Designing a Three-Helix Minibinder Against a Bacterial Very Short Patch Repair Protein

A tryptophan on a target helix, with a tyrosine beside it, gives this binding site its character: a broad, flat, greasy surface in a neighborhood otherwise rich in charge. The target is the very short patch repair protein from Bacteria, an endonuclease that acts in repairing T:G mismatches in DNA. The binder is a minibinder of 65 residues. Every structure and every outcome described here comes from computation, not from a laboratory measurement.

Target sequence: MQNIRSEGTRPELSIAKELRRRKIYFAKNVKTIIGKPDFVFRRKWVAVFVDSDFWHGHRTRCIMPKSNCGYWEEKIARNKQRDRQVTRTLKKDGWTVIRLWEKDIRRNLEKSIKKITGVL

Starting design: SYREHKRAAAMVIHETGFAAYRRGLSEEEAKRLARRALRRLARREGFSFDEFYDMTNAMVSLIYQ

Computed backbone of the complex, before any changes:
Amino acid sequence: MQNIRSEGTRPELSIAKELRRRKIYFAKNVKTIIGKPDFVFRRKWVAVFVDSDFWHGHRTRCIMPKSNCGYWEEKIARNKQRDRQVTRTLKKDGWTVIRLWEKDIRRNLEKSIKKITGVL
Amino acid sequence: SYREHKRAAAMVIHETGFAAYRRGLSEEEAKRLARRALRRLARREGFSFDEFYDMTNAMVSLIYQ
């Protein structure tokens, strides 16, 4: 009965655990900042987003029945547009924005951590 | 095949996620239900549940936006 382990291994939790181990302070899941970044380093003005590979690959296009394809194509496009606008707005406001792919975190956690620590 | 499994997974996630959404369930409950449905499908079709875990969460999040 190990199904729970595969569901519970989330990349953003791996990042949080490693940052805590290194005694690096952060705010998690900050909903009051545009885009609701997964991690915020307020003193350094760094915002980190953990992105699903799914959105940015357009992987649902053409795999759904025709009646659903228009809905999902529009949803994915709108989400990508929102992400771009959020990044643009945060940068204009003086934030350093880091976006990490979930697959990259799973593949090499240390590399993802270095991207964060490299701007702190 | 992978493409056929992805199509089946996407359909199950779509159906489960929207059913949860229309019932007023929270996003997290909808994700749990969709993952459960995907796990059943994975067992039936012989593919790895982990292959579509991220897709499940991503699709449900979009439904709830």

The tryptophan is the target's Trp72, next to Tyr71. Around them lie Phe54, Ile63, Met64 and Pro65 from target loops, the basic residues Arg10, Lys75, Arg78 and Arg82, and the acidic Glu12 and Glu102. In the starting model, binder helices 1 and 3 supply most of the contacts, helix 2 adds a few charged ones, and a short tail follows helix 3. Each step below changes two binder residues of the current lead, which at first is the starting design.

Step 1. The mutations are Phe49 to Leu and Leu62 to Gln, both in helix 3. Phe49 has no lasting contact with the target. Leu62 lies against the target's Trp55, Trp72 and Asn79, and its backbone hydrogen-bonds to Lys75. Phe49 to Leu with Leu62 to Gln, within the binding region of the binder, is predicted to strongly disfavor binding to the target. The starting design remains the current lead. The model settles on no reliable placement for the variant, so its new contacts cannot be read. A likely reason is that glutamine puts a polar amide where a greasy side chain had met tryptophan, though Phe49 to Leu may contribute.

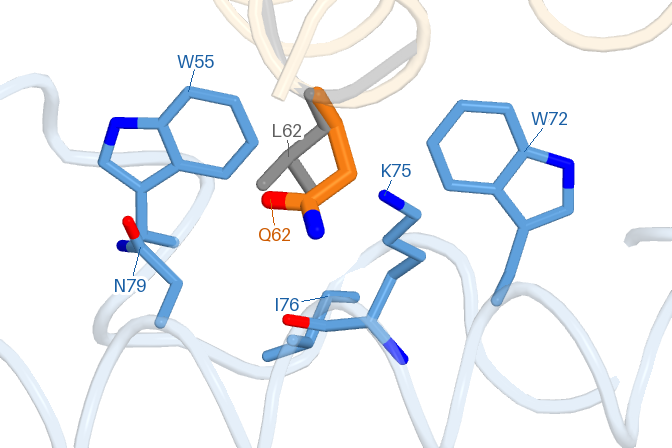
Leu62 to Gln, with the variant laid onto the earlier design's pose: old side chain gray, new one orange, and target residues Trp55, Trp72, Lys75, Ile76 and Asn79 blue. Throughout, dashed lines are the polar contacts of just the one model drawn; a bond that most other predictions lack is treated as absent in the text.

Step 2. The mutations are Arg35 to Tyr in helix 2 and Ala58 to Ile in helix 3. Arg35 forms a salt bridge with the target's Glu7, and Ala58 rests on Trp55. The binder bearing both is predicted to perform like the current lead, which is therefore kept. Tyr35 makes no lasting contact with the target, while Ile58 now sits against Ser52. The salt bridge perhaps contributes little, or the larger side chain at 58 offsets its loss; the pair cannot tell these apart.

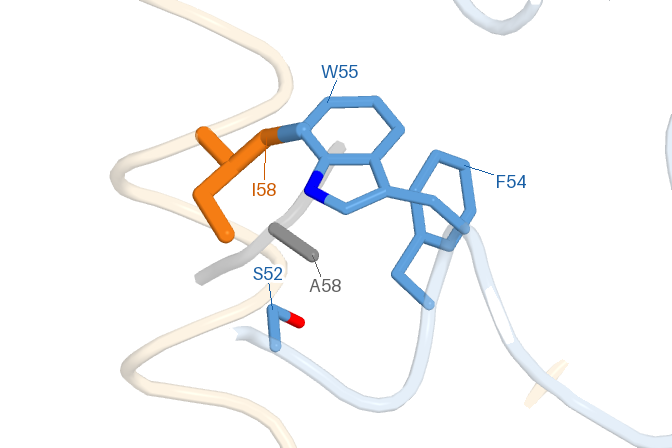
Ala58 to Ile beside target residues Ser52, Phe54 and Trp55.

Step 3. The mutations are Lys6 to Ala in helix 1 and Met59 to Leu in helix 3. Lys6 lies along the target's Ile63, and Met59 nestles against Phe54 and Trp72. Predicted affinity annotation (Lys6 to Ala, Met59 to Leu): decline from the current lead, which stays the starting design. No dependable pose emerges for the variant. Alanine is too short to replace lysine's long chain, which may account for part of the decline; leucine is as greasy as methionine, so its share is unclear.

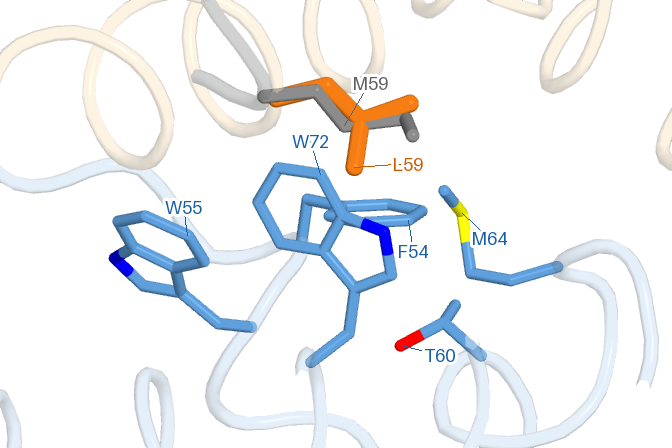
Met59 to Leu beside target residues Phe54, Trp55, Thr60, Met64 and Trp72.

Step 4. The mutations are Arg35 to His in helix 2 and Met59 to Tyr in helix 3. As before, Arg35 pairs with the target's Glu7, and Met59 touches Phe54 and Trp72. Arg35 to His with Met59 to Tyr, within the binding region of the binder, is predicted to strongly disfavor binding to the target. The starting design is still the current lead. The modelled placement is too uncertain to give contacts. Tyrosine's bulky, rigid ring may fit poorly where flexible methionine sat. Step 2 lost the same salt bridge without a predicted penalty, which makes position 59 the likelier source, but not a proven one.

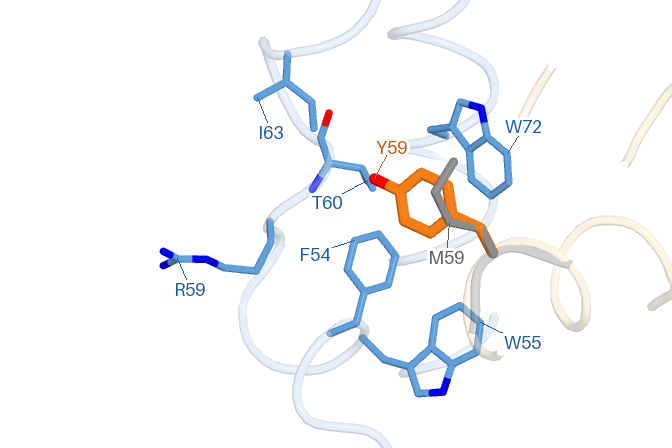
Met59 to Tyr, with the variant laid onto the earlier design's pose, beside target residues Phe54, Trp55, Arg59, Thr60, Ile63 and Trp72.

Step 5. The mutations are His14 to Leu in helix 1 and Arg39 to Lys in helix 2. His14 contacts the target's Met64 and Asn68 and hydrogen-bonds to Asn68 and Trp72; Arg39 lies against Asn3. The binder bearing both is predicted to underperform the current lead by a wide margin, and the starting design is kept. The variant has no trustworthy pose. Leucine's side chain cannot form hydrogen bonds, so losing those of His14 is a plausible cause, while Arg39 to Lys at least preserves the positive charge.

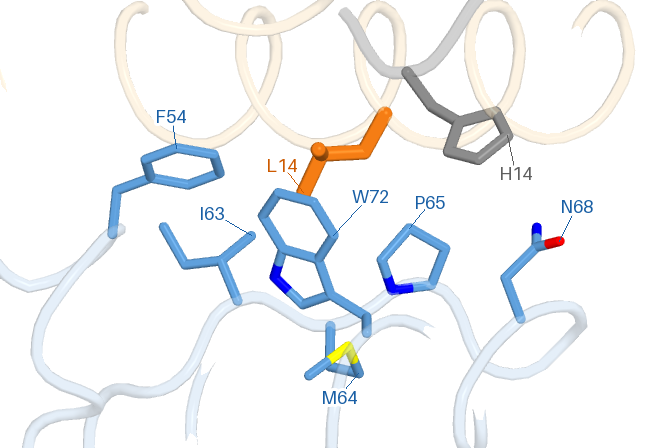
His14 to Leu beside target residues Phe54, Ile63, Met64, Pro65, Asn68 and Trp72.

Step 6. The mutations are His14 to Asn in helix 1 and Ala58 to Ile in helix 3. His14 has the contacts just described, and Ala58 rests on the target's Trp55. Predicted affinity annotation (His14 to Asn, Ala58 to Ile): decline from the current lead, so the starting design stays in place. The model again fails to commit to a pose. Asparagine can still hydrogen-bond but lacks histidine's ring, and that missing surface may matter. Ala58 to Ile also appeared in step 2, where the predicted result was neutral.

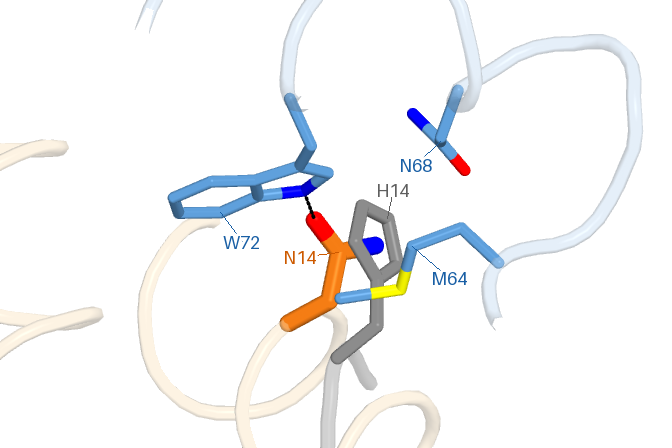
His14 to Asn beside target residues Met64, Asn68 and Trp72.

Step 7. The mutations are Met11 to Gln in helix 1 and Gln65 to Leu in the tail. Met11 lies against the target's Pro65, and Gln65 hydrogen-bonds to Arg82. Met11 to Gln with Gln65 to Leu, within the binding region of the binder, is predicted to favor binding to the target. This pair is carried forward as the current lead. Gln11 only grazes Met64 and Pro65, whereas Leu65 spreads over Arg78, Asn79 and Arg82, and its backbone hydrogen-bonds to Lys75. The broader contact at the tail probably helps, although the two mutations are not separated.

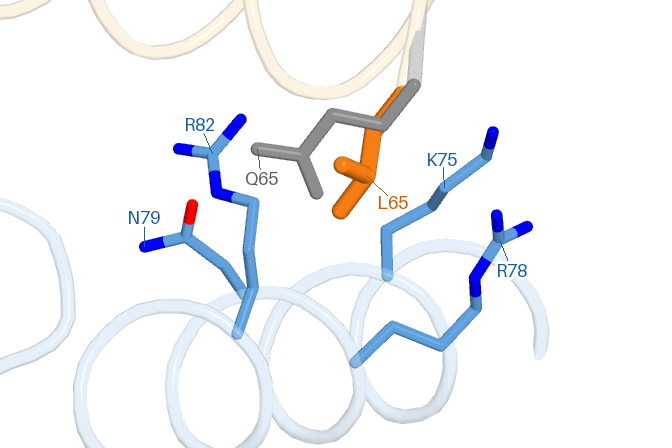
Gln65 to Leu, with the old binder laid onto the new pose, beside target residues Lys75, Arg78, Asn79 and Arg82.

Step 8. The mutations are His14 to Ser in helix 1 and Ala58 to Phe in helix 3. In the current lead, His14 contacts the target's Met64 and Trp72, and Ala58 makes only slight contact with Ser52. The binder bearing both is predicted to outperform the current lead, and it takes over that role. Ser14 now sits against Pro65, while Phe58 reaches Ser52, Phe54, Trp55 and Asn79. Elsewhere, binder Arg3 comes near target Arg59, a pairing of like charges. The large aromatic ring at 58 likely supplies the gain, but Ser14 may share in it.

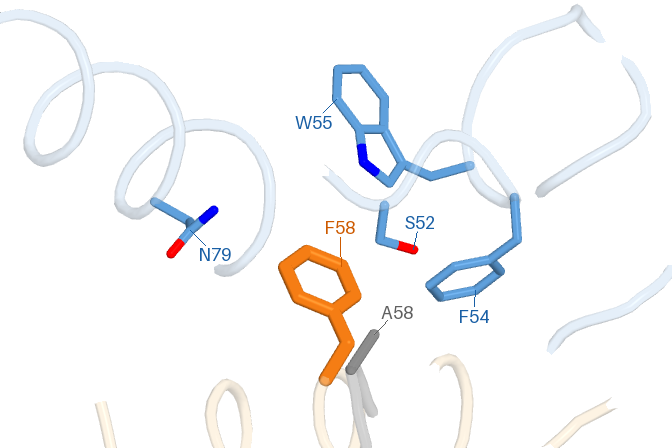
Ala58 to Phe beside target residues Ser52, Phe54, Trp55 and Asn79.

Step 9. The mutations are Asp50 to Glu and Phe58 to Leu, both in helix 3. Asp50 lies against the target's Gly8 and Arg10, and Phe58 has the broad contacts gained in step 8. Predicted affinity annotation (Asp50 to Glu, Phe58 to Leu): large decline from the current lead, which is unchanged. The variant's pose is unresolved. Leucine is smaller than phenylalanine and not aromatic, which may weaken the contact with Phe54 and Trp55. Glutamate keeps the negative charge, so charge alone does not explain any harm at position 50.

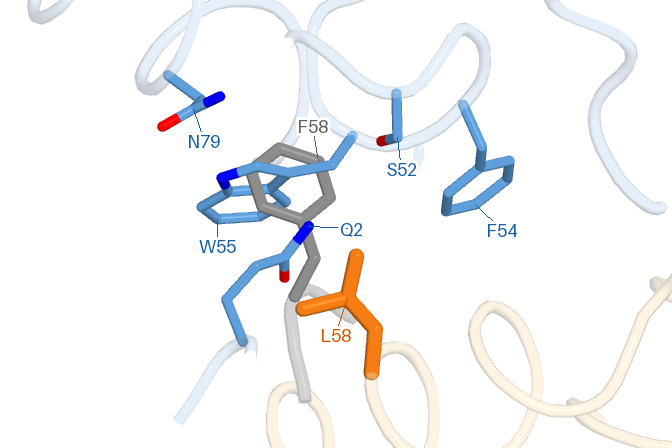
Phe58 to Leu beside target residues Gln2, Ser52, Phe54, Trp55 and Asn79.

Step 10. The mutations are Ser14 to Asn in helix 1 and Glu51 to Met in helix 3. Ser14 sits against the target's Pro65, and Glu51 brushes Arg106. Ser14 to Asn with Glu51 to Met, within the binding region of the binder, is predicted to strongly disfavor binding to the target. The lead from step 8 is kept. No contacts can be assigned with confidence. Asparagine is bulkier than serine and may crowd this spot; it also accompanied a predicted decline in step 6, though each time with a partner mutation.

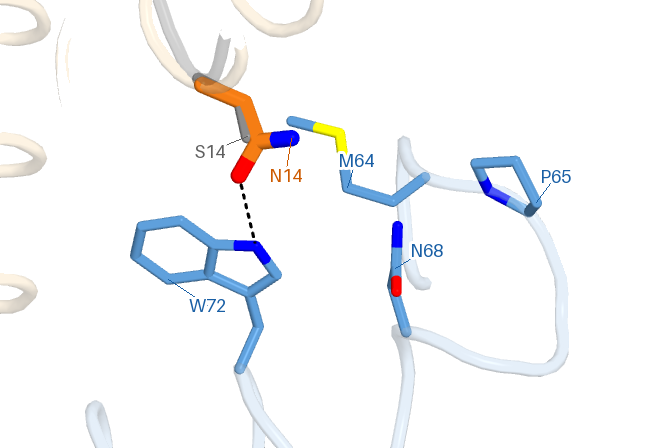
Ser14 to Asn beside target residues Met64, Pro65, Asn68 and Trp72.

Step 11. The mutations are Phe18 to Met in helix 1 and Glu51 to Ser in helix 3. Phe18 covers the target's Tyr71 and Trp72, and Glu51 brushes Arg106. The binder bearing both is predicted to outperform the current lead and replaces it. Met18 covers the same two aromatic residues, and Ser51 lightly touches Gly8. The closeness of binder Arg3 to target Arg59 disappears, as does a hydrogen bond from binder Tyr53 to target Arg10. Easing that like-charge approach may help, but the contacts do not clearly explain the gain.

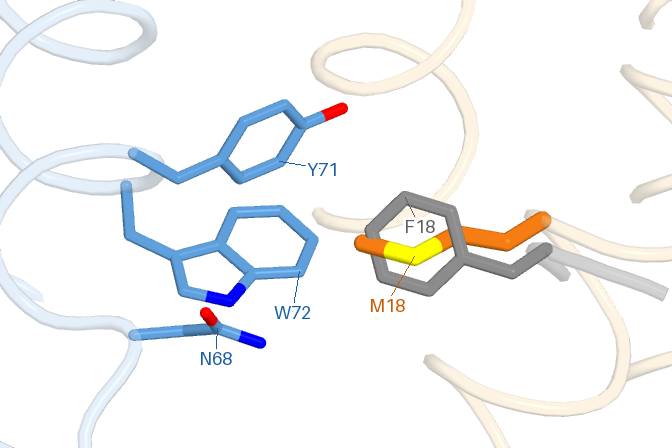
Phe18 to Met beside target residues Asn68, Tyr71 and Trp72.

Step 12. The mutations are Ala10 to Val in helix 1 and Ile63 to Arg in helix 3. Ala10 touches the target's Met64; Ile63 lies on Trp72, and its backbone hydrogen-bonds to Lys75. Predicted affinity annotation (Ala10 to Val, Ile63 to Arg): large decline from the current lead, which remains that of step 11. The variant gives no reliable pose. Arginine brings a positive charge close to target Lys75, a probable source of repulsion, though Ala10 to Val is not ruled out.

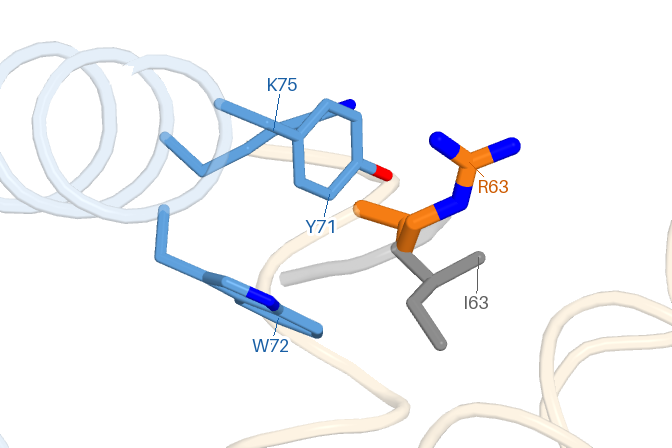
Ile63 to Arg, with the variant laid onto the earlier design's pose, beside target residues Tyr71, Trp72 and Lys75.

Step 13. The mutations are Leu62 to Ile in helix 3 and Leu65 to Tyr in the tail. Leu62 contacts the target's Trp72, Lys75 and Asn79, with a backbone hydrogen bond to Lys75. Leu65 covers Arg78, Asn79 and Arg82, with backbone hydrogen bonds to Lys75 and Arg78. Leu62 to Ile with Leu65 to Tyr, within the binding region of the binder, is predicted to strongly disfavor binding to the target. The lead does not change. Ile62 keeps all of its predecessor's contacts, but Tyr65 keeps only Arg82. The loosened tail is the visible difference and a likely contributor.

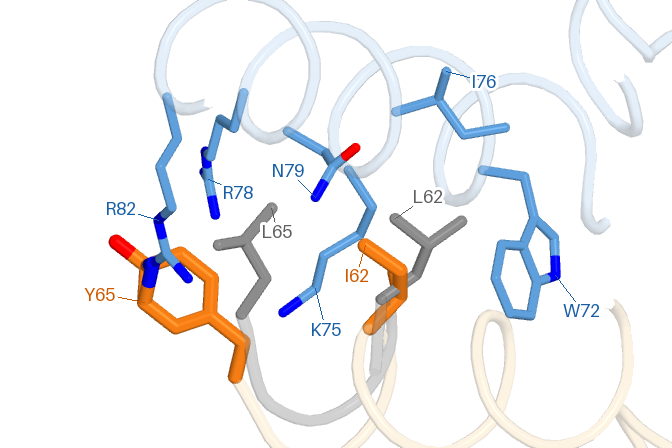
Leu62 to Ile and Leu65 to Tyr beside target residues Trp72, Lys75, Ile76, Arg78, Asn79 and Arg82.

Step 14. The mutations are Met59 to Val and Ile63 to Val, both in helix 3. Met59 touches the target's Phe54 and Trp72; Ile63 lies on Trp72, with its backbone hydrogen bond to Lys75. The binder bearing both is predicted to perform like the current lead, which is retained. Val59 keeps the old contacts and adds Met64, and Val63 keeps all of its own. Nearby, binder Ser14 now meets Trp72, Asp54 meets Glu102 and Leu62 meets Ile76. Valine is smaller but still greasy, which probably suits this surface well enough.

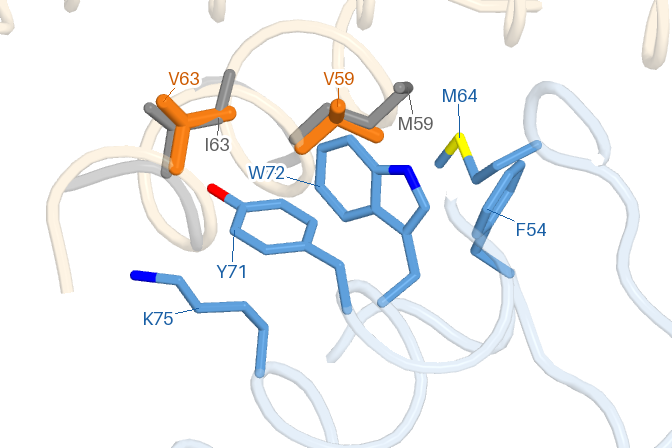
Met59 to Val and Ile63 to Val beside target residues Phe54, Met64, Tyr71, Trp72 and Lys75.

Step 15. The mutations are Arg7 to Lys in helix 1 and Asp54 to Asn in helix 3. Arg7 lies against the target's Ile63, and Asp54 sits close to Glu12 and Glu102, all three acidic. Predicted affinity annotation (Arg7 to Lys, Asp54 to Asn): improvement over the current lead, so this pair is carried forward. Lys7 only skims Ile63, while Asn54 hydrogen-bonds to both glutamates. Removing a negative charge from an acidic pocket is the likely benefit, although Arg7 to Lys came with it.

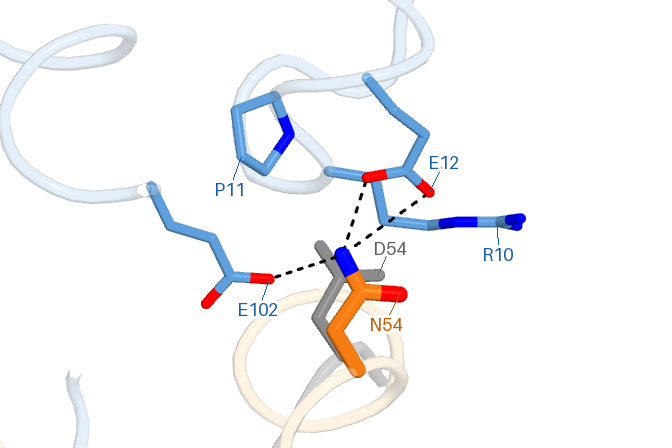
Asp54 to Asn beside target residues Arg10, Pro11, Glu12 and Glu102.

Step 16. The mutations are Asp50 to His and Leu62 to Tyr, both in helix 3. Asp50 lies against the target's Arg10; Leu62 contacts Trp72, Lys75 and Asn79 and keeps its backbone hydrogen bond to Lys75. Asp50 to His with Leu62 to Tyr, within the binding region of the binder, is predicted to strongly disfavor binding to the target. The lead of step 15 stands. The pose is not resolved. Histidine gives up the negative charge facing Arg10, and tyrosine is much larger than leucine; either could contribute.

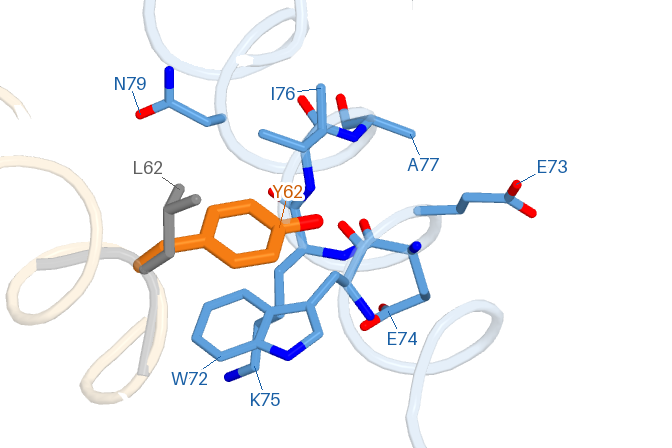
Leu62 to Tyr, with the variant laid onto the earlier design's pose, beside target residues Trp72, Glu73, Glu74, Lys75, Ile76, Ala77 and Asn79.

Step 17. The mutations are Ser48 to Ala, in the loop before helix 3, and Tyr53 to Phe, within that helix. Ser48 barely meets the target's Thr9, and Tyr53 rests on Arg10. The binder bearing both is predicted to perform like the current lead, which is kept. Ala48 has no lasting contact, and Phe53 rests on Arg10 just as tyrosine did. The aromatic ring, which both residues share, is probably what matters at 53, more than the hydroxyl group.

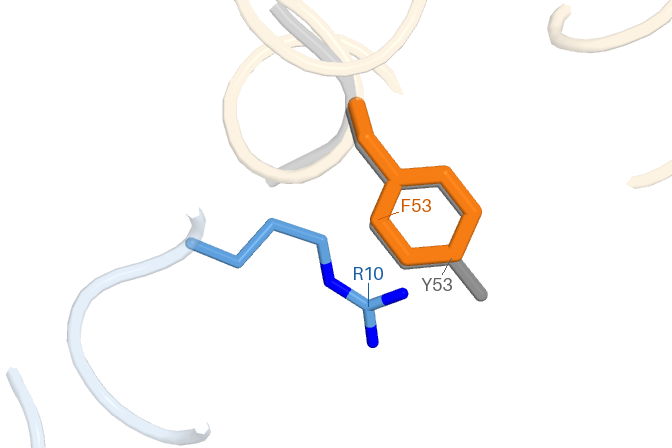
Tyr53 to Phe beside target residue Arg10.

Step 18. The mutations are Lys6 to Arg in helix 1 and Leu65 to Tyr in the tail. Lys6 lies along the target's Phe54 and Ile63; Leu65 covers Arg78, Asn79 and Arg82, with backbone hydrogen bonds to Lys75 and Arg78. Predicted affinity annotation (Lys6 to Arg, Leu65 to Tyr): decline from the current lead, which is kept. Arg6 makes only slight contact with target Asp53, and Tyr65 keeps Arg78 and Arg82 but loses Asn79 and the backbone hydrogen bonds. Binder Ser14 gains a hydrogen bond to Trp72. Weaker contact at both mutated positions plausibly outweighs that gain.

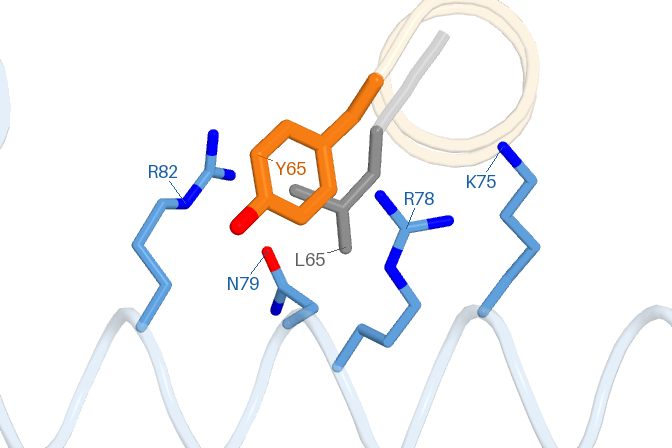
Leu65 to Tyr beside target residues Lys75, Arg78, Asn79 and Arg82.

The best design overall is therefore the lead from step 15. It is predicted to be far better than the starting design, and it carries the mutations of steps 7, 8, 11 and 15.

Final design: SYREHKKAAAQVISETGMAAYRRGLSEEEAKRLARRALRRLARREGFSFDSFYNMTNFMVSLIYL

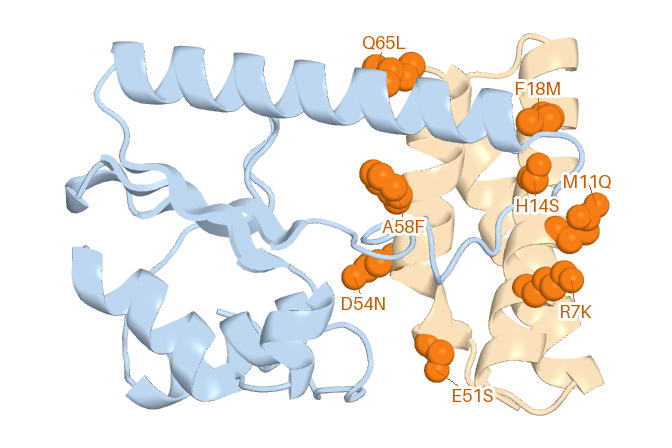
The whole final complex, with the target pale blue, the binder pale orange, and the side chains that differ from the start shown as orange spheres.

What this target wants from a binder, as far as the predictions show, is a greasy helix 3 laid across Trp72, with polar or charged groups placed to match the surroundings. Leucine is favored at 62: glutamine, isoleucine and tyrosine each came with a large predicted decline, though always beside another mutation. Position 63 accepts isoleucine or valine, and a positive charge there is best avoided near Lys75. Position 59 accepts methionine or valine; leucine and tyrosine appeared only in declining pairs. Position 58 favors phenylalanine, which spans Phe54 and Asn79.

At the edges, charge matters more. Asparagine suits position 54, between Glu12 and Glu102, better than aspartate appears to. Aspartate is the safer choice at 50, facing Arg10, since glutamate and histidine both came with large predicted declines. An aromatic ring at 53 also rests on Arg10, with or without a hydroxyl.

On helix 1, the predictions favor lysine at 6, a small serine at 14 rather than leucine or asparagine, and methionine at 18 against Tyr71 and Trp72. In the tail, leucine at 65 is preferred to tyrosine, which twice lost contacts there. The salt bridge from position 35 to Glu7 looks less important, having been lost once without a predicted penalty. Because the mutations were made in pairs, these preferences are guides to test one at a time, not settled rules.